Nanobody substitutions against an HD domain-containing protein from Bacteroidales

Target, the HD domain-containing protein: MINEALKNYISTAILSQYDNFDKGHDRRHIDHVITESLTLAQAYDVDKNMVYTIAAYHDIGIPRGRKEHHIFSGEILAADHHLRQWFTEEQITTMCEAIEDHRASSKNPPRTIYGCIVAEADREISVETTLKRTLQFGLNNYPDESFEFHLQRAIKHLNDKYAEGGYLKLYLHSEANERGLAELRTLIADKEKLMERLKILFENELNQRSF

Starting nanobody (numbered sequentially, not by an antibody scheme): QVQLQESGGGLVQAGGSLRLSCAASGNIKSLNLMGWYRQAPGKERELVASIFLPAVTNYADSVKGRFTISRDNAKNTVYLQMNSLKPEDTAVYYCAAGSITRVRGRFGDEEQYDYWGQGTQVTVSS

All structures and binding outcomes described here are computed predictions, not measurements.

Step 1. The starting nanobody receives Pro54Lys and Thr57Ser in CDR2 and Phe107Ser in CDR3. Pro54 rests on target Tyr171 and His173, and Thr57 grazes target Pro109. Phe107 lies against target Arg111, Thr112, Ile113 and Cys116, with a main-chain hydrogen bond to Arg111. The variant is far inferior by the score, and no reliable complex emerges. Losing the phenyl ring is a plausible cause, but the three effects cannot be separated.

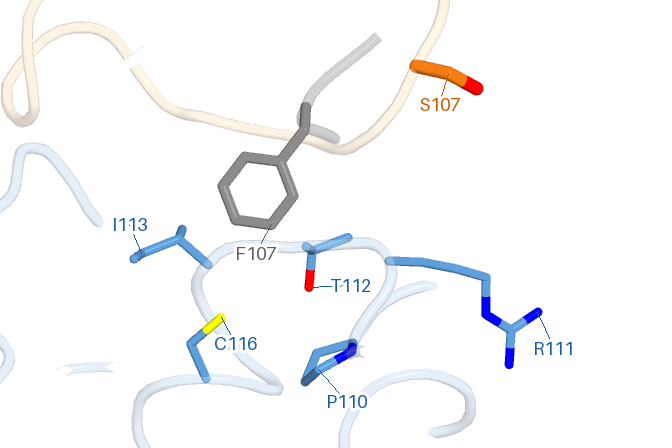
Phe107Ser overlaid on the earlier pose near target Arg111, Thr112, Ile113 and Cys116, with the old side chain gray, the new one orange and target residues blue. The close-ups each come from a single predicted structure, whose polar contacts are dashed; the text follows the consensus of the predictions, so the two can differ.

Step 2. Asn58Tyr replaces a CDR2 residue that only brushes target Pro109 and Pro110. It underperforms the starting design in silico. The tyrosine packs against Pro109 and hydrogen-bonds to the Pro110 backbone, while binder Pro54 gains contact with target Leu172. These added contacts do not explain the decline.

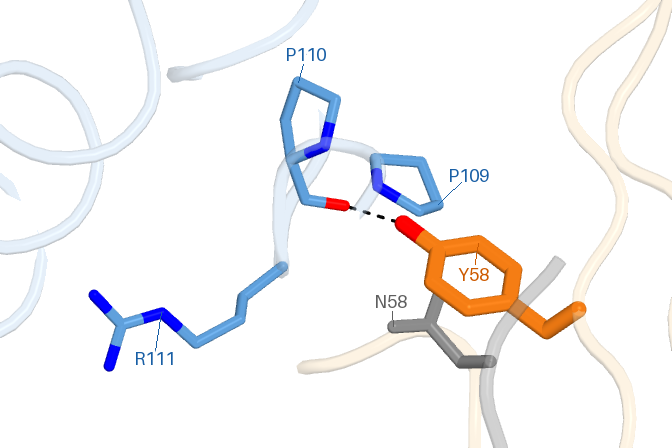
Asn58Tyr beside target Pro109, Pro110 and Arg111.

Step 3. Phe52Glu alters a CDR2 ring that sits against target Ile113 and Leu172. The substitution is predicted to impair binding severely, leaving no dependable pose. A carboxylate beside these aliphatic side chains would probably shed water without finding a polar partner.

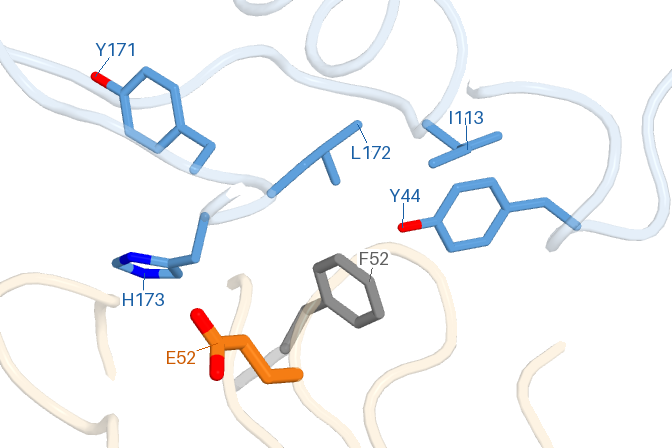
Phe52Glu among target Tyr44, Ile113 and Leu172.

Step 4. Gly105Pro falls in CDR3, where the glycine forms a main-chain hydrogen bond with target Ile113. The variant underperforms badly in silico and cannot be placed with confidence. Proline lacks an amide hydrogen and restricts backbone angles, either of which could disrupt this close approach.

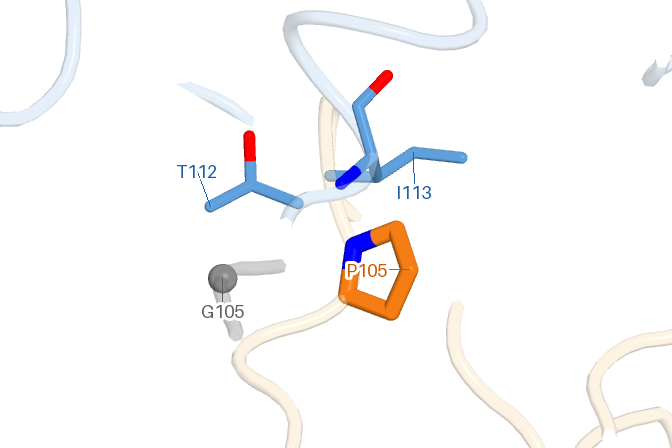
Gly105Pro overlaid on the earlier pose near target Thr112 and Ile113.

Step 5. Ile100Tyr, Val103Tyr and Phe107Val change three nonpolar CDR3 residues, which respectively touch target Tyr44, Ile113 and the stretch from Arg111 to Ile113 along with Cys116. By the score the combination is far inferior, with no credible pose. The tyrosines may crowd their sites while valine underfills its own, though none is tested alone.

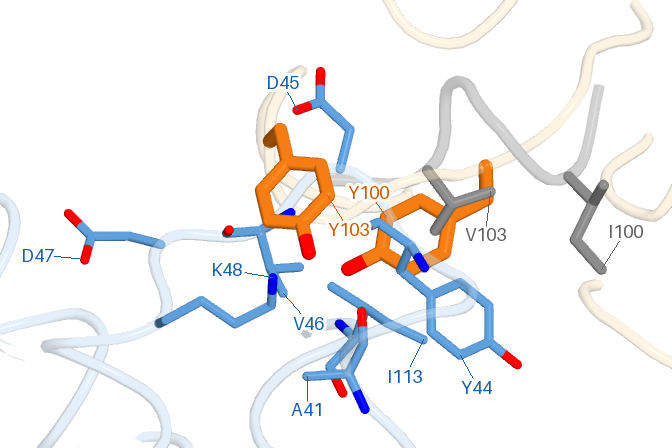
Ile100Tyr and Val103Tyr overlaid on the earlier pose near target Tyr44, Asp45 and Ile113.

Step 6. Arg106Tyr replaces a CDR3 arginine that forms a salt bridge with target Glu97 and touches Thr112, but also lies near the target's positive Arg111. The substitution is predicted to improve binding and enters the running best. Tyr106 hydrogen-bonds to Glu97 and packs against Glu97, Arg111 and Thr112. A neutral phenol probably suits this mixed-charge site because it engages the acid without repelling the arginine.

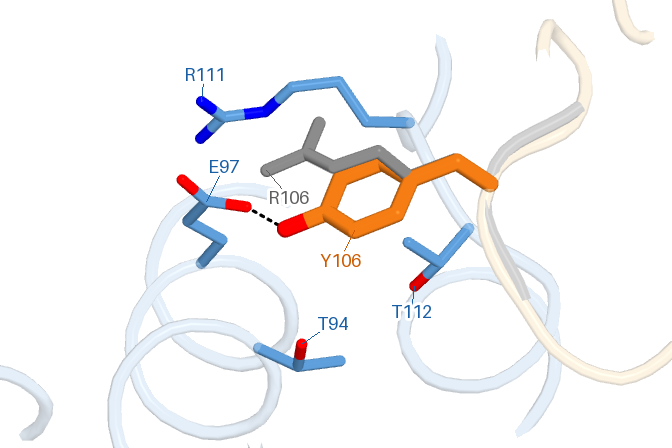
Arg106Tyr with target Glu97, Arg111 and Thr112.

Step 7. Tyr106Gly removes the side chain that now contacts target Glu97, Arg111 and Thr112. The result is far inferior to the running best by the score, and its placement is uncertain. Glycine also avoids the charge repulsion, so the tyrosine's own contacts appear to matter, perhaps along with a less flexible backbone.

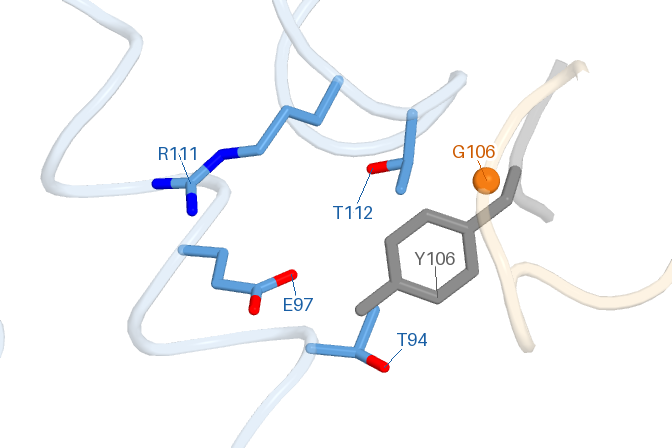
Tyr106Gly near target Glu97, Arg111 and Thr112.

Step 8. Ile100Met, Gly105Leu and Phe107Asp come together. The original residues supply packing on target Tyr44, the backbone bond to Ile113 and the ring contact around Arg111 and Cys116. Binding is predicted to be greatly impaired, and no convincing complex forms. Bulk at 105 and a buried charge at 107 are both possible reasons.

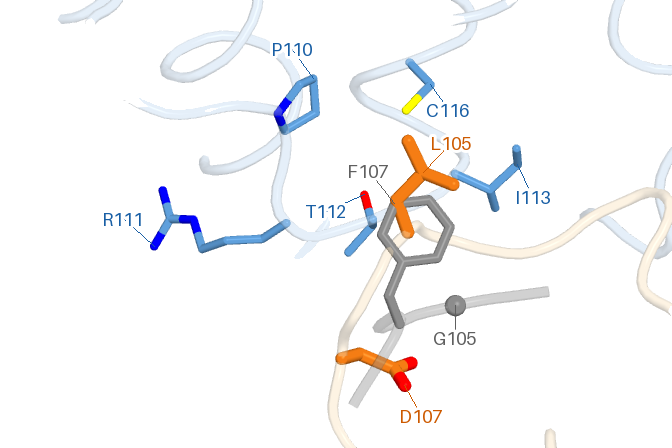
Gly105Leu and Phe107Asp overlaid on the earlier pose near target Arg111, Ile113 and Cys116.

Step 9. Gly105Arg puts a long side chain on the residue whose backbone pairs with target Ile113. It underperforms by a wide margin in silico. The arginine reaches target Glu90 for a salt bridge, but the backbone bond disappears. Despite small gains elsewhere, binder Val103 loses its hold on target Asp45 and Ile113, and binder Arg104 stops packing on Asp45. The side chain seems to displace the loop at a cost that one ion pair cannot repay.

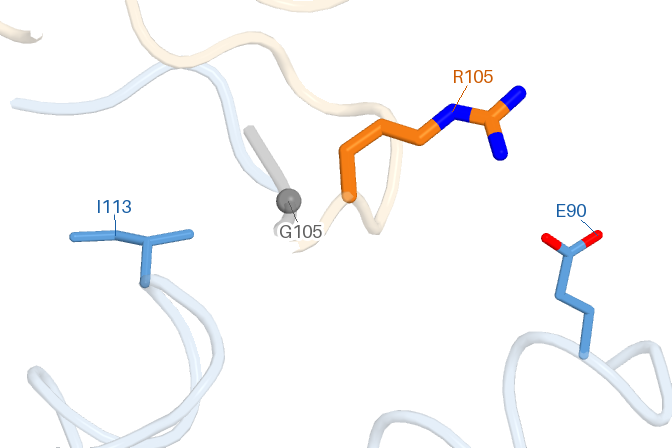
Gly105Arg with target Glu90 and Ile113.

Step 10. Ile100Leu exchanges isomers at a position resting on target Tyr44. The variant is superior by the score and becomes the running best. Leucine touches the same residue, so the contacts offer no clear explanation. Moving the branch away from the backbone may give an easier fit against the ring.

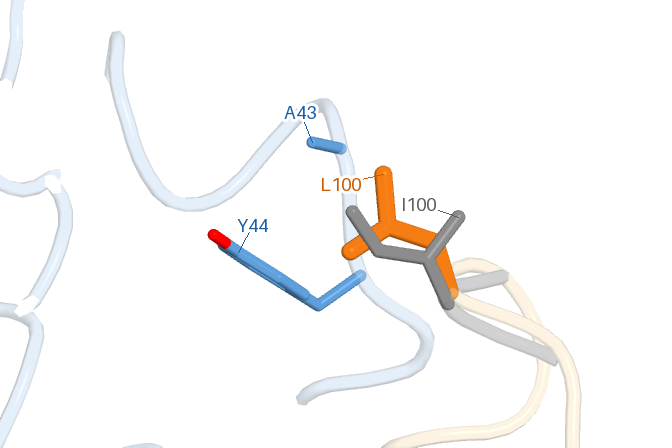
Ile100Leu beside target Ala43 and Tyr44.

Step 11. Phe52Gly, Gly105Arg and Tyr106Arg are combined. In the running best, Phe52 contacts target Tyr44, Ile113 and Leu172, Gly105 pairs with Ile113, and Tyr106 bonds to Glu97. A severe impairment of binding is predicted, with no trustworthy pose. This agrees with the earlier single-substitution comparisons, which favor the existing residue at each position.

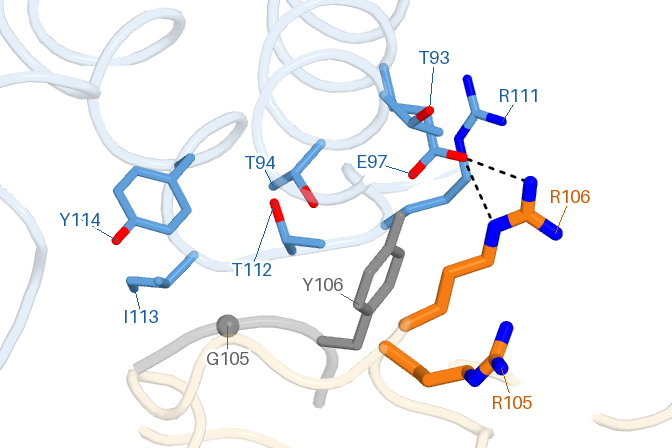
Gly105Arg and Tyr106Arg near target Glu97, Arg111 and Ile113.

Step 12. Pro54Ile, Tyr106Trp and Phe107Leu alter a proline now only grazing target His173 and the two rings lying along target Arg111 and Thr112. In silico the variant underperforms heavily and finds no settled position. All three replacements are hydrophobic, which suggests that shape matters as well, although individual effects are unresolved.

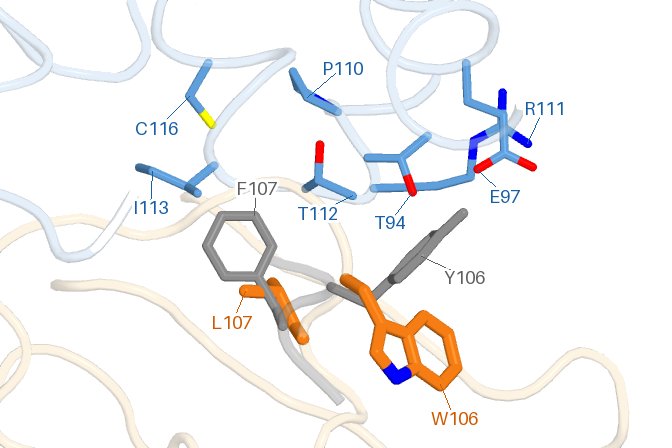
Tyr106Trp and Phe107Leu overlaid on the earlier pose near target Glu97, Arg111, Thr112 and Ile113.

Step 13. Asn58Lys replaces an asparagine that, in the running best, hydrogen-bonds to the backbone of target Pro110. The variant is far inferior by the score. Lysine makes no lasting target contact, and although binder Thr101 gains a backbone bond to target Asp45, binder Val103 and Gly105 both lose target Ile113. A flexible cation may be poorly suited to a site so near target Arg111.

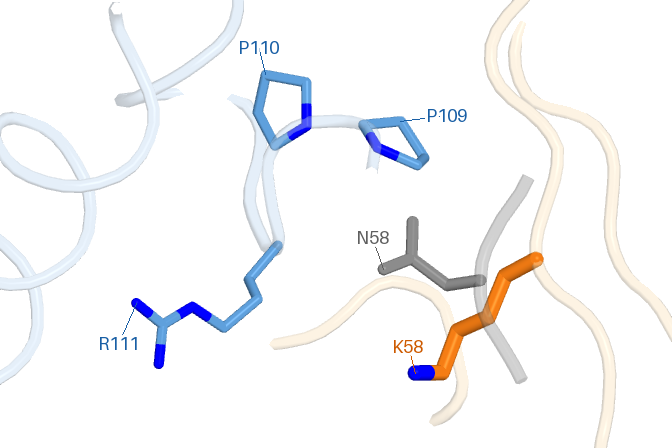
Asn58Lys near target Pro109, Pro110 and Arg111.

Step 14. Val56Ile, Tyr106Met and Phe107Pro change a CDR2 valine nestled against target Cys116 and Tyr171, plus both rings along target Arg111 and Thr112. They are predicted to impair binding greatly, and the pose is unreliable. Losing two aromatic side chains may be enough to account for this, so little can be concluded about isoleucine at 56.

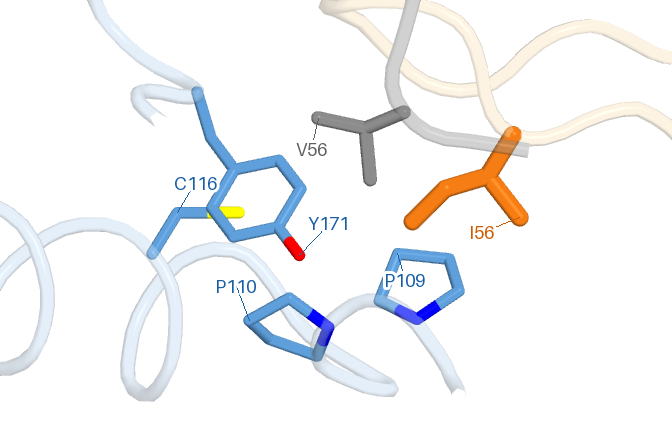
Val56Ile near target Pro109, Cys116 and Tyr171.

Step 15. Ala55Pro, Asn58His and Thr101Ser are introduced together. Ala55 has no steady partner, Asn58 bonds to the target Pro110 backbone, and Thr101 skims target Ala43 and Asp45. The variant outperforms the running best in silico and takes its place. Pro55 packs against target Lys169 and Tyr171, His58 keeps the Pro110 bond, and Ser101 remains peripheral. Binder Leu53 and the Pro54 backbone now engage target His173, while Phe107 gives up its main-chain bond to target Arg111. Proline may set CDR2 in a favorable shape, but the gain belongs to the three substitutions jointly.

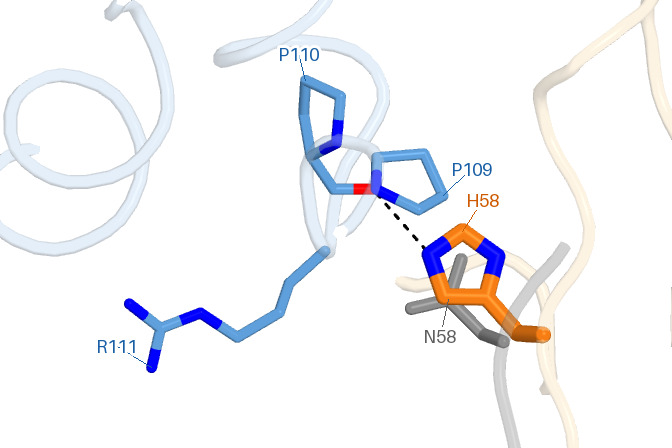
Asn58His beside target Pro109, Pro110 and Arg111.

Step 16. Pro55Ala, Ser101Thr and Tyr106Arg restore three starting residues. Pro55 touches target Lys169 and Tyr171, Ser101 lightly meets Ala43 through Asp45, and Tyr106 spans Glu97, Arg111 and Thr112. The variant is far inferior by the score. Arg106 recovers the Glu97 salt bridge without the tyrosine's packing, and Ala55 only brushes Tyr171. Binder Leu53 leaves target Leu172 and His173, and Pro54 trades its His173 hydrogen bond for packing. Both loops may contribute to the decline.

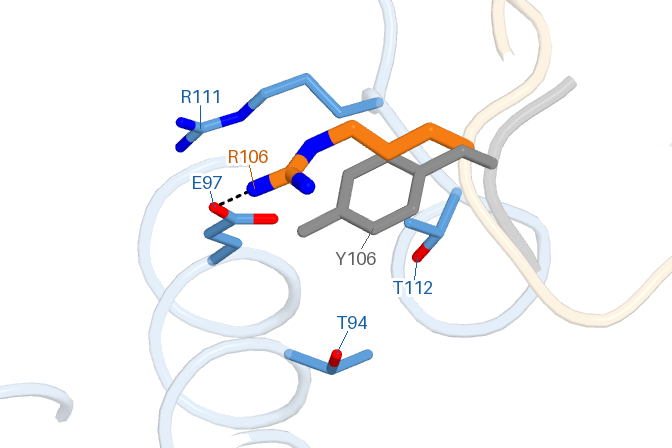
Tyr106Arg with target Glu97, Arg111 and Thr112.

Step 17. Phe107Leu alone replaces the ring lying on target Arg111, Thr112, Ile113 and Cys116. It is predicted to impair binding and is not kept. Leucine restores the main-chain bond to Arg111, and binder Phe52 gains contact with target Leu172, but position 107 now packs only on Thr112. The ring's broad coverage is apparently worth more than those gains.

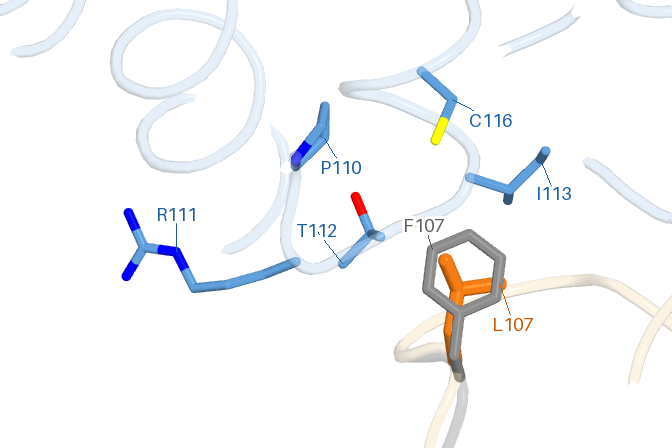
Phe107Leu among target Arg111, Thr112, Ile113 and Cys116.

The best design overall comes from step 15 and carries Ala55Pro, Asn58His, Ile100Leu, Thr101Ser and Arg106Tyr. It far outperforms the starting nanobody in silico, with a confidently predicted interface.

Final nanobody: QVQLQESGGGLVQAGGSLRLSCAASGNIKSLNLMGWYRQAPGKERELVASIFLPPVTHYADSVKGRFTISRDNAKNTVYLQMNSLKPEDTAVYYCAAGSLSRVRGYFGDEEQYDYWGQGTQVTVSS

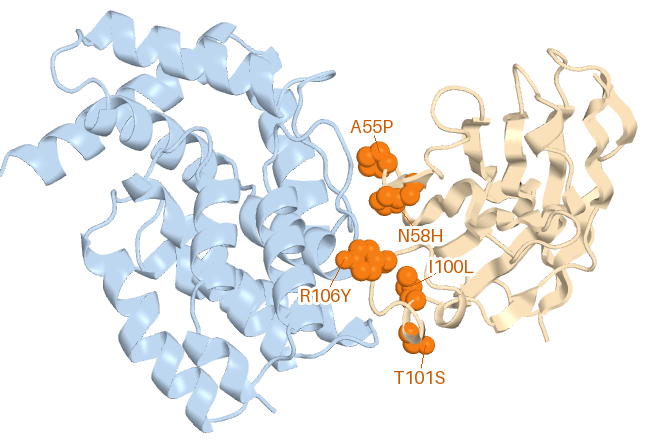
The final complex, with the target pale blue, the binder pale orange and side chains that differ from the start as orange spheres.

The predictions favor a binder that covers the nonpolar surface around target Ile113, Cys116 and Tyr44. Phenylalanines at binder positions 52 and 107 provide that cover, supported by aliphatic Val56, Leu100 and Val103. In CDR3, glycine at 105 permits backbone pairing with target Ile113, and tyrosine at 106 suits the opposite charges of target Glu97 and Arg111. Binder Arg104 retains a salt bridge to target Asp45, though its contribution is untested. In CDR2, Leu53, Pro54 and Pro55 meet the target loop from Lys169 to His173, and position 58 appears to prefer a compact polar residue, asparagine or histidine, facing the target Pro110 backbone.

The predictions disfavor an acid at 52, tyrosine or lysine at 58, proline or arginine at 105, glycine or arginine at 106, and a smaller side chain at 107. On this surface, a new salt bridge or hydrogen bond is not expected to make up for lost packing or a displaced loop.